# Changes to a minibinder against a Chitinophaga TonB-dependent receptor plug domain

The binder covered an exposed strand edge, an adjoining hydrophobic patch and a basic stretch on the TonB-dependent receptor plug domain from Chitinophaga. All structures and shifts in binding were computed by a model assessing predicted interfaces, not measured.

Target sequence: MKLFTGICCLLLMGAGAKAQEAADDAVQVYVVDSVEVESSAVNNIGPDQIAMITIARGRKTIEKFGERAANGVFYLETKPFARKRYNRLFSNLSPAYAAALQKLGSDSSFRYIMGDSVLTTNLESQLAAIEPRDITEVKVLTDPAQLKQYGLKEGEIGVVVKTK

Starting binder, 85 residues: MKKKVKYIQDGEEVEQELDVPDGDIEIPPEDLELIEELLALLRKVRGAEVTLYGPKKDKDDDDETIYQLNIDPSKKPVIIEDEDE

The predicted pose of the binder on its target:
Amino acid sequence: MKLFTGICCLLLMGAGAKAQEAADDAVQVYVVDSVEVESSAVNNIGPDQIAMITIARGRKTIEKFGERAANGVFYLETKPFARKRYNRLFSNLSPAYAAALQKLGSDSSFRYIMGDSVLTTNLESQLAAIEPRDITEVKVLTDPAQLKQYGLKEGEIGVVVKTK
Amino acid sequence: MKKKVKYIQDGEEVEQELDVPDGDIEIPPEDLELIEELLALLRKVRGAEVTLYGPKKDKDDDDETIYQLNIDPSKKPVIIEDEDE
Repeated sequence: MKLFTGICCLLLMGAGAKAQEAADDAVQVYVVDSVEVESSAVNNIGPDQIAMITIARGRKTIEKFGERAANGVFYLETKPFARKRYNRLFSNLSPAYAAALQKLGSDSSFRYIMGDSVLTTNLESQLAAIEPRDITEVKVLTDPAQLKQYGLKEGEIGVVVKTK
Repeated sequence: MKKKVKYIQDGEEVEQELDVPDGDIEIPPEDLELIEELLALLRKVRGAEVTLYGPKKDKDDDDETIYQLNIDPSKKPVIIEDEDE
């Protein structure tokens, strides 16, 4: 009786804690920078490296990954991956953006503007979160008077991203 | 609005506030549990502010629910270290 209870406790300790979480609501599919990974791969990703995390759950997700995605899929984009993605997106939407990016080799001198605000802290996260189909315009500002309007310096490239 | 979440990280119970800009949206308890489990896996983000957006429906599929977590490393979260009693 006590030995049987001990065996049940072992099973309950291991299976009970993990089974309750795994049976009903554990996420089993993890994707980092478009590559499927084990969940442990995200343990050491620092907050300064993360652009965006998305959790998606539903029929479309199950169709893509199968039943192991029944509790959802975890997506993580790092800042370098997200930057490449929105650099491509904005280049496809704006020939002026593409030309500036190619001439300078990077967007390090670009200042991004959404609404009336110049993005400052954590800008990769804000840009990564933009739904591409919601973008109505990507406008490049190089005129000193326009730059001054936003408090930007000569030599900086203003990039206004407008959304619906 | 701030929403409290609780999870276990490295054997330590952590209680943290999440910034939820659209505070009128009800987050189902099972979804909050998923978010708590994911925060526990992100061992390095404990020192950063987390903003939760959602639940959102995919515009192309009414059966798809989406959450987004934004991490701001320049701000420290409020971590509540009260062990209960």

In binder strand 4, Thr65, Tyr67 and Ile71 flanked Leu69; the backbones of residues 65, 67 and 69 paired with target Arg57, Ile55 and Ile53. Binder helix 1 placed Leu38 against target Tyr30, Ile55 and Phe74, while an acidic binder loop met target Arg59, Lys60 and Arg133. Each candidate was made from the incumbent, the best design so far, and compared with it.

## E37K/D58S/D63R

Predicted affinity was essentially unchanged by E37K/D58S/D63R. Binder Lys37 removed a like-charge approach to target Asp25, while the loop changes gave up salt bridges to target Lys60 and Arg59. These effects may have cancelled, and the starting design remained the incumbent.

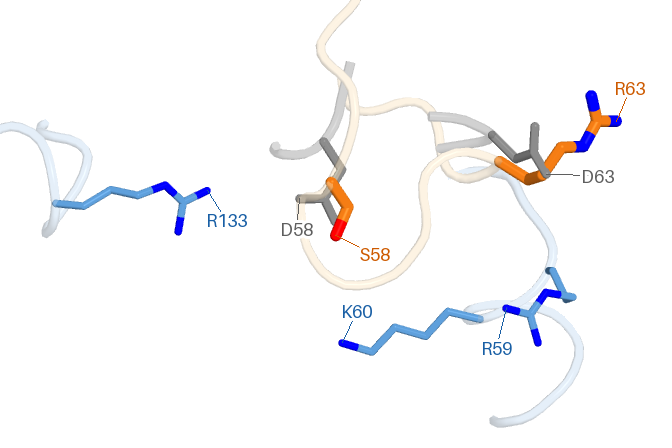
D63R and D58S (old side chains gray, new orange) with target Arg59, Lys60 and Arg133 (blue). Only one of the repeated predictions is pictured each time, with dashes for its possible hydrogen bonds; the text follows the consensus of the predictions, so the two can differ.

## R43W/I66Y/D72S

R43W/I66Y/D72S came out about level in the prediction and was not kept. Binder Trp43 added hydrogen bonds to target Asn43, and binder Tyr66 turned a glancing contact into packing against target Thr54 and Ala56, with a hydrogen bond to Glu131. Packing lost elsewhere possibly offset these gains.

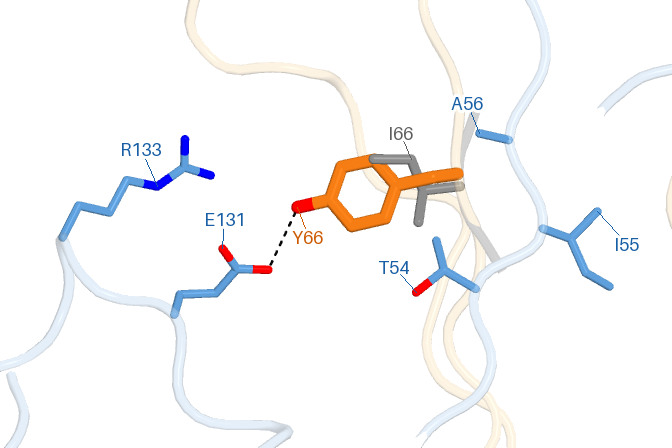
I66Y with target Thr54, Ala56 and Glu131.

## A48E/D60G

With A48E/D60G, predicted affinity decreased. Binder position 48, in strand 3, lost contact with target Pro47, and binder Gly60 could not keep the salt bridge to target Arg133. Either loss, or greater loop flexibility, might have contributed.

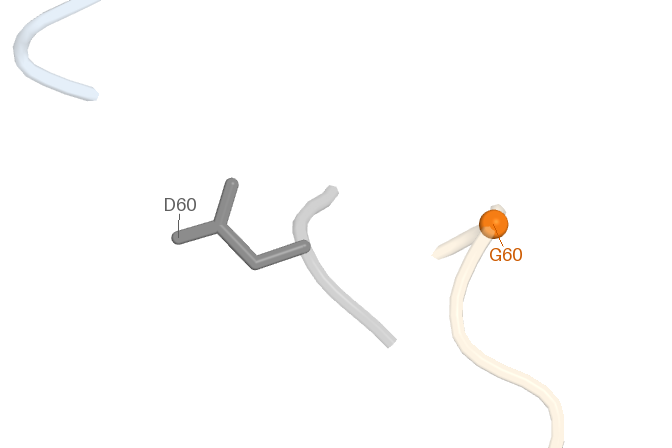
D60G, with the old binder laid onto the new pose.

## L38W/L69F/D72H

L38W/L69F/D72H came out behind in the prediction. Binder Trp38 kept target Ile55 and Phe74 but lost Tyr30, whereas binder Phe69 preserved strand pairing and also reached target Ile55. Two bulky rings may have fitted this shared patch less well than leucines.

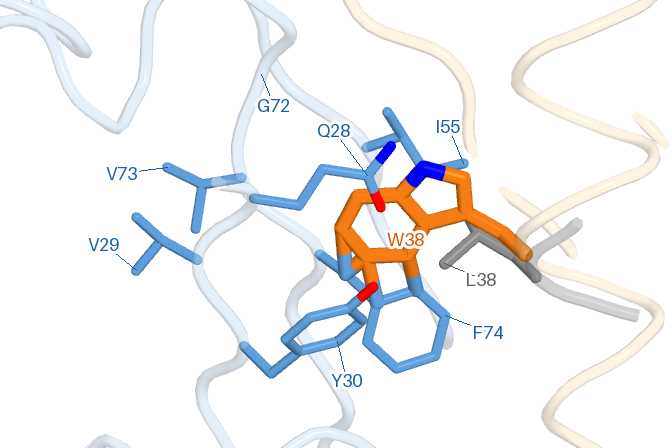
L38W with target Tyr30, Ile55 and Phe74.

## E33K/L69I

Predicted affinity decreased for E33K/L69I. Binder Lys33 removed a like-charge pairing with target Asp25, and binder Ile69 held target Ile53 as leucine had. However, the pose shifted and binder Lys44 left target Asn44 and Ile45; the contacts of the changed residues did not explain the decline.

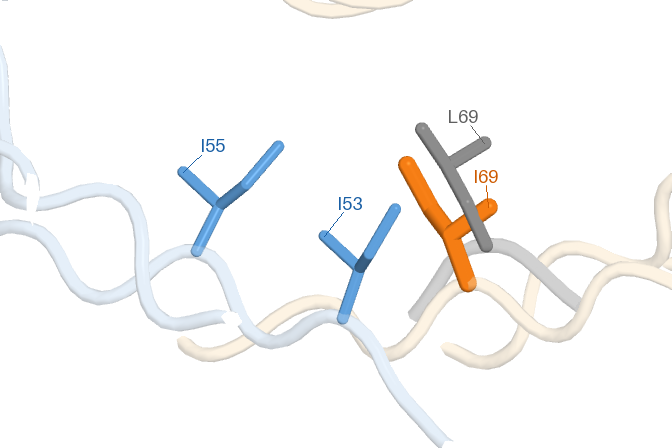
L69I with target Ile53 and Ile55.

## L38A/D60E/D72K

The prediction placed L38A/D60E/D72K roughly even with the incumbent, which stayed. In a shifted pose, binder Ala38 met target Ile53, Ile55 and Phe74, while binder Glu60 lost the bridge to target Arg133. Neither that bridge nor a large side chain at binder position 38 appeared essential.

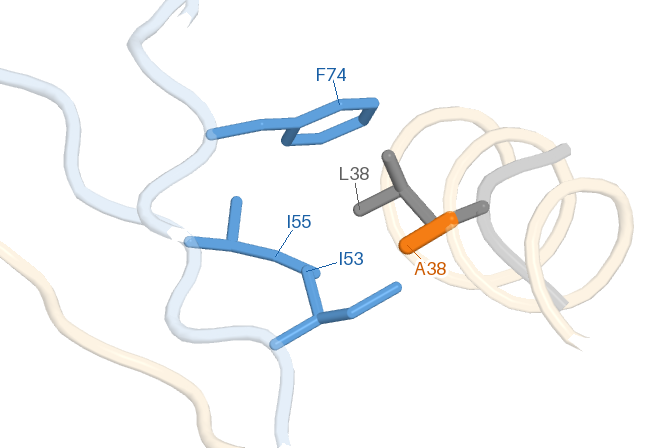
L38A with target Ile53, Ile55 and Phe74, the old binder laid onto the new pose.

## E37F/Y67A

E37F/Y67A came out far behind in the prediction, and the binder could not be placed reliably. Binder Glu37 had lain near target Asp25, and binder Tyr67 had covered target Ile55. Removing the tyrosine ring plausibly cost hydrophobic packing, although the changes were not separated.

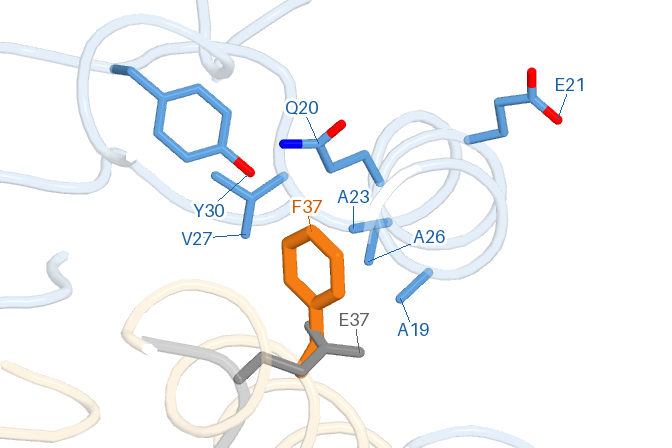
E37F with target Ala26, Val27 and Tyr30.

## K59Q/E64D/L69Y

Predicted affinity decreased sharply with K59Q/E64D/L69Y, leaving no trustworthy pose. Binder Lys59 had lacked a stable partner, but binder Glu64 had hydrogen-bonded to target Lys60 and Thr61. Aspartate may have been too short, or binder Tyr69 too bulky beside target Ile53.

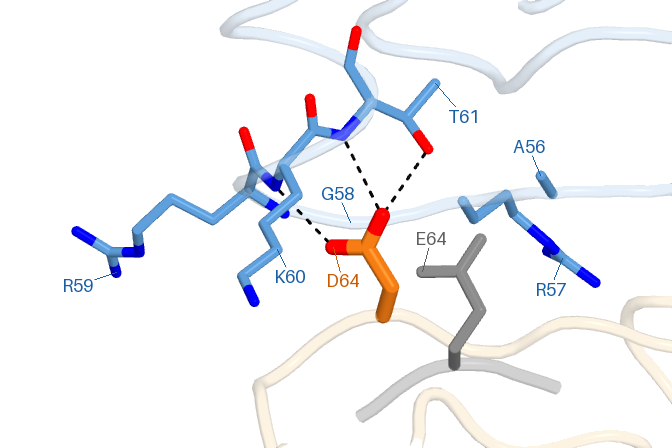
E64D with target Gly58, Lys60 and Thr61.

## D31E/L34Y/L38F

A large decrease in predicted affinity followed D31E/L34Y/L38F. Binder Glu31 retained the salt bridge to target Arg57, and both new rings lay against target Val27 and Ile55. Farther along, binder Leu41, Leu42 and Lys44 lost contacts, suggesting that the added bulk unseated the end of the helix.

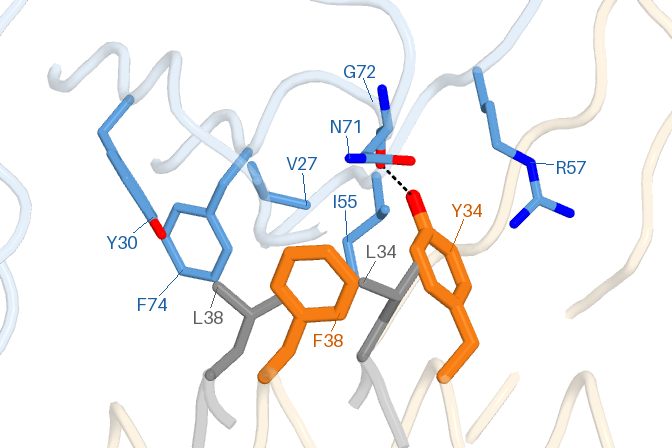
L34Y and L38F with target Val27, Ile55, Arg57 and Phe74.

## K44G/Q68K/L69I

K44G/Q68K/L69I came out ahead in the prediction and became the incumbent. Binder Gly44 gave up lysine's packing along target Asn44 to Gly46, binder Lys68 settled against target Met52, and binder Ile69 kept its backbone pairing. Binder Glu37 also gained contacts with target Val27 and Phe74. Because L69I had also appeared in a losing candidate, the gain probably depended on the accompanying changes.

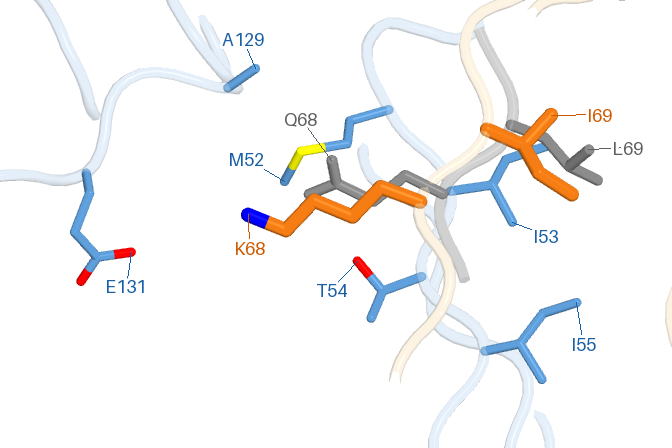
Q68K and L69I with target Met52, Ile53 and Glu131.

## L38I/I66T

Predicted affinity increased with L38I/I66T, and both changes were carried forward. Binder Ile38 kept target Ile53 and Phe74, while binder Leu34 and Ile35 took over its contact with target Ile55. Binder Thr66 rested on target Thr54 and Ala56, which isoleucine had only grazed. Threonine favors strands and may have suited this partly polar surface, but neither change was tested alone.

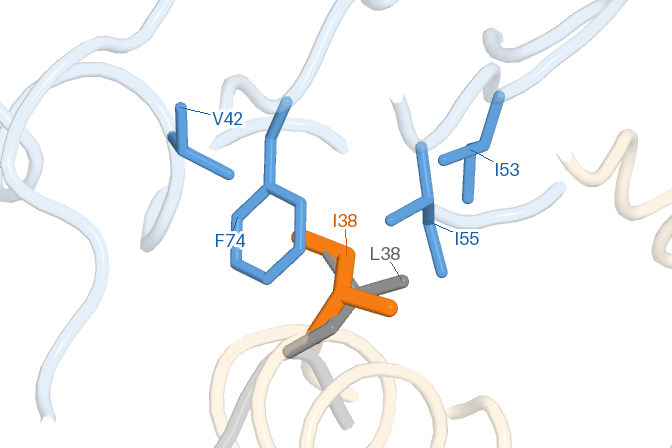
L38I with target Val42, Ile53, Ile55 and Phe74.

## L41F/Y53K/E64R

L41F/Y53K/E64R fell behind the new incumbent in the prediction. Binder Phe41 extended its packing from target Tyr30 to Ser39, Val42 and Asn43, and binder Lys53 had no lasting contact. Binder Arg64 lost glutamate's hydrogen bond to target Thr61 and brought positive charge to a basic stretch, a plausible penalty.

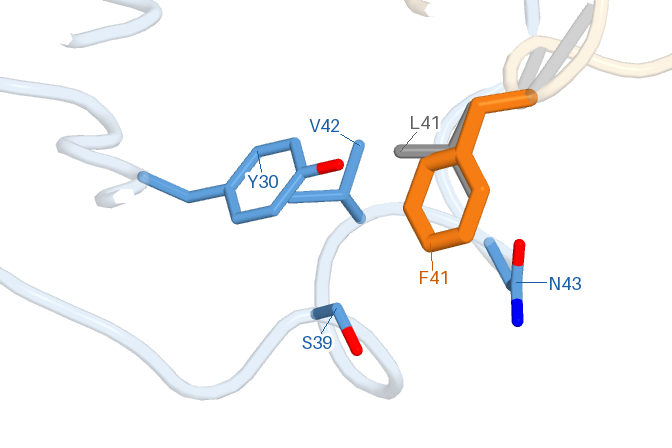
L41F with target Tyr30, Ser39, Val42 and Asn43.

## T65A/S74N

For T65A/S74N, predicted affinity decreased. Binder Ala65 kept both pairing and packing with target Arg57, and binder position 74 still only brushed target Thr121. These contacts offered no explanation, though alanine's weaker preference for strands may have mattered.

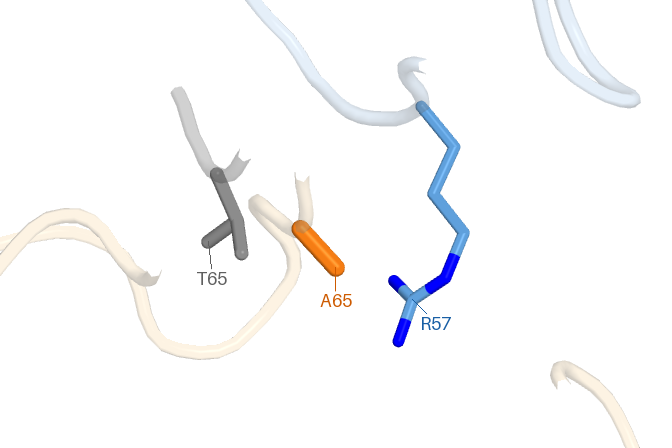
T65A with target Arg57.

## E37Q/Y67R

The E37Q/Y67R candidate came out behind in the prediction. Binder Gln37 still bonded to the backbone of target Val27 but no longer packed against it or Ala26. Binder Arg67 kept strand pairing yet lost side-chain contact with target Ile55, again suggesting a role for the tyrosine ring.

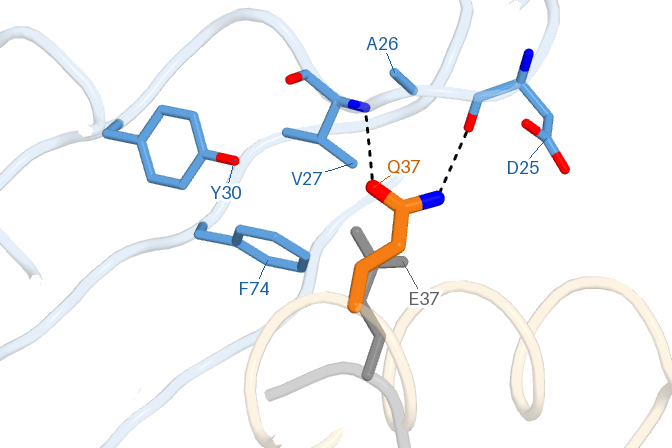
E37Q with target Asp25, Ala26, Val27 and Phe74.

## L42A/K56Q/D62E

L42A/K56Q/D62E greatly decreased predicted affinity. Binder Ala42 no longer reached target Ile50, and binder residues 62 and 63 lost backbone bonds to target Arg59; binder Lys56 had made only marginal contact. Lost hydrophobic packing and a loosened loop were both plausible causes.

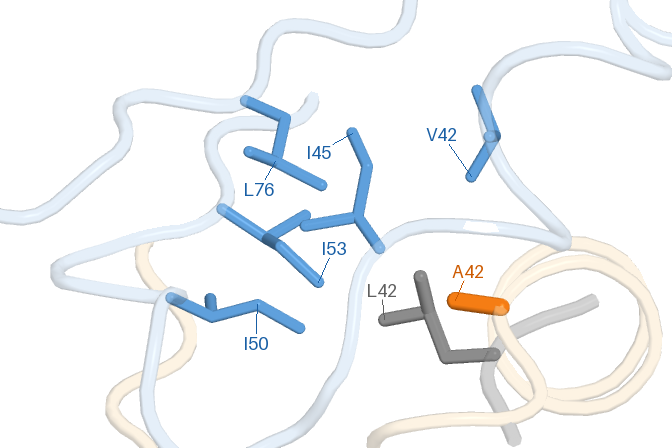
L42A with target Val42, Ile50 and Ile53.

## L34Y/E37Y/I38N

In the prediction, L34Y/E37Y/I38N came out far behind. The pose shifted: binder Tyr34 gained hydrogen bonds, but binder Tyr37 exchanged target Ala26, Val27 and Phe74 for Ala23, and binder Asn38 lost target Ile53. A polar amide on the hydrophobic patch may have been costly.

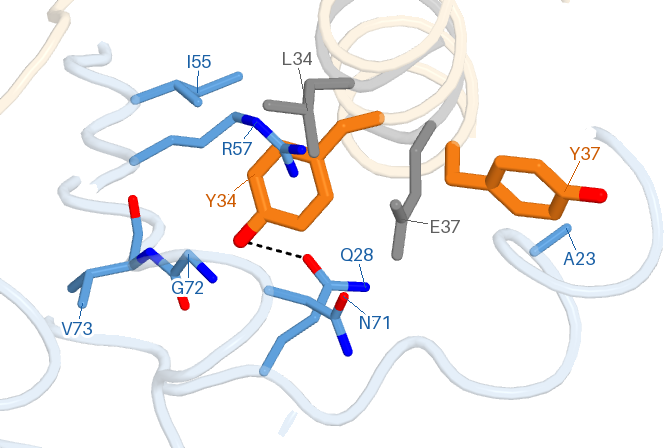
L34Y and E37Y with target Ala23, Gln28, Ile55 and Arg57.

## Final design and target preferences

The best design carried L38I/K44G/I66T/Q68K/L69I and came out ahead of the start in the prediction, with a confidently modelled interface.

Final sequence: MKKKVKYIQDGEEVEQELDVPDGDIEIPPEDLELIEEILALLRGVRGAEVTLYGPKKDKDDDDETTYKINIDPSKKPVIIEDEDE

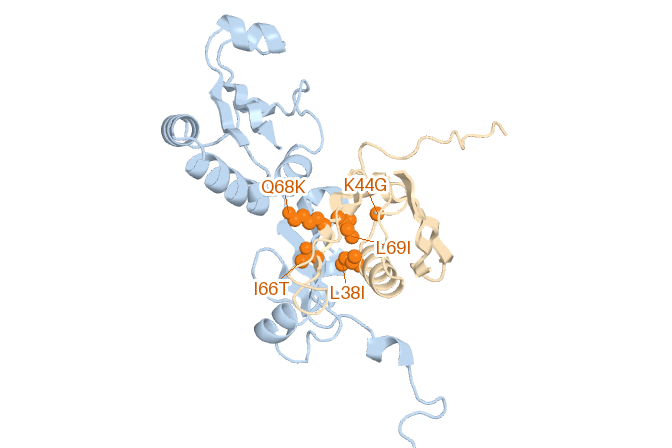
The final complex, with the target pale blue, the binder pale orange and side chains differing from the start as orange spheres.

Because changes were always combined, preferences at single positions remained inferences. The predictions favored a binder strand paired with target Ile53, Ile55 and Arg57. That strand carried threonines at 65 and 66, an aromatic ring at 67, an aliphatic residue at 69, and a lysine at 68 that lay on target Met52 and formed a salt bridge with target Glu131.

Over the hydrophobic patch, they favored aliphatic side chains at binder positions 34, 35, 38 and 42, flanked by binder Glu37 bonding to the backbone of target Val27 and binder Glu64 bonding to target Thr61. They disfavored candidates with aromatics at binder positions 34, 37, 38 or 69, asparagine at 38, alanine at 42, 65 or 67, or arginine at 64 or 67, even when new contacts appeared.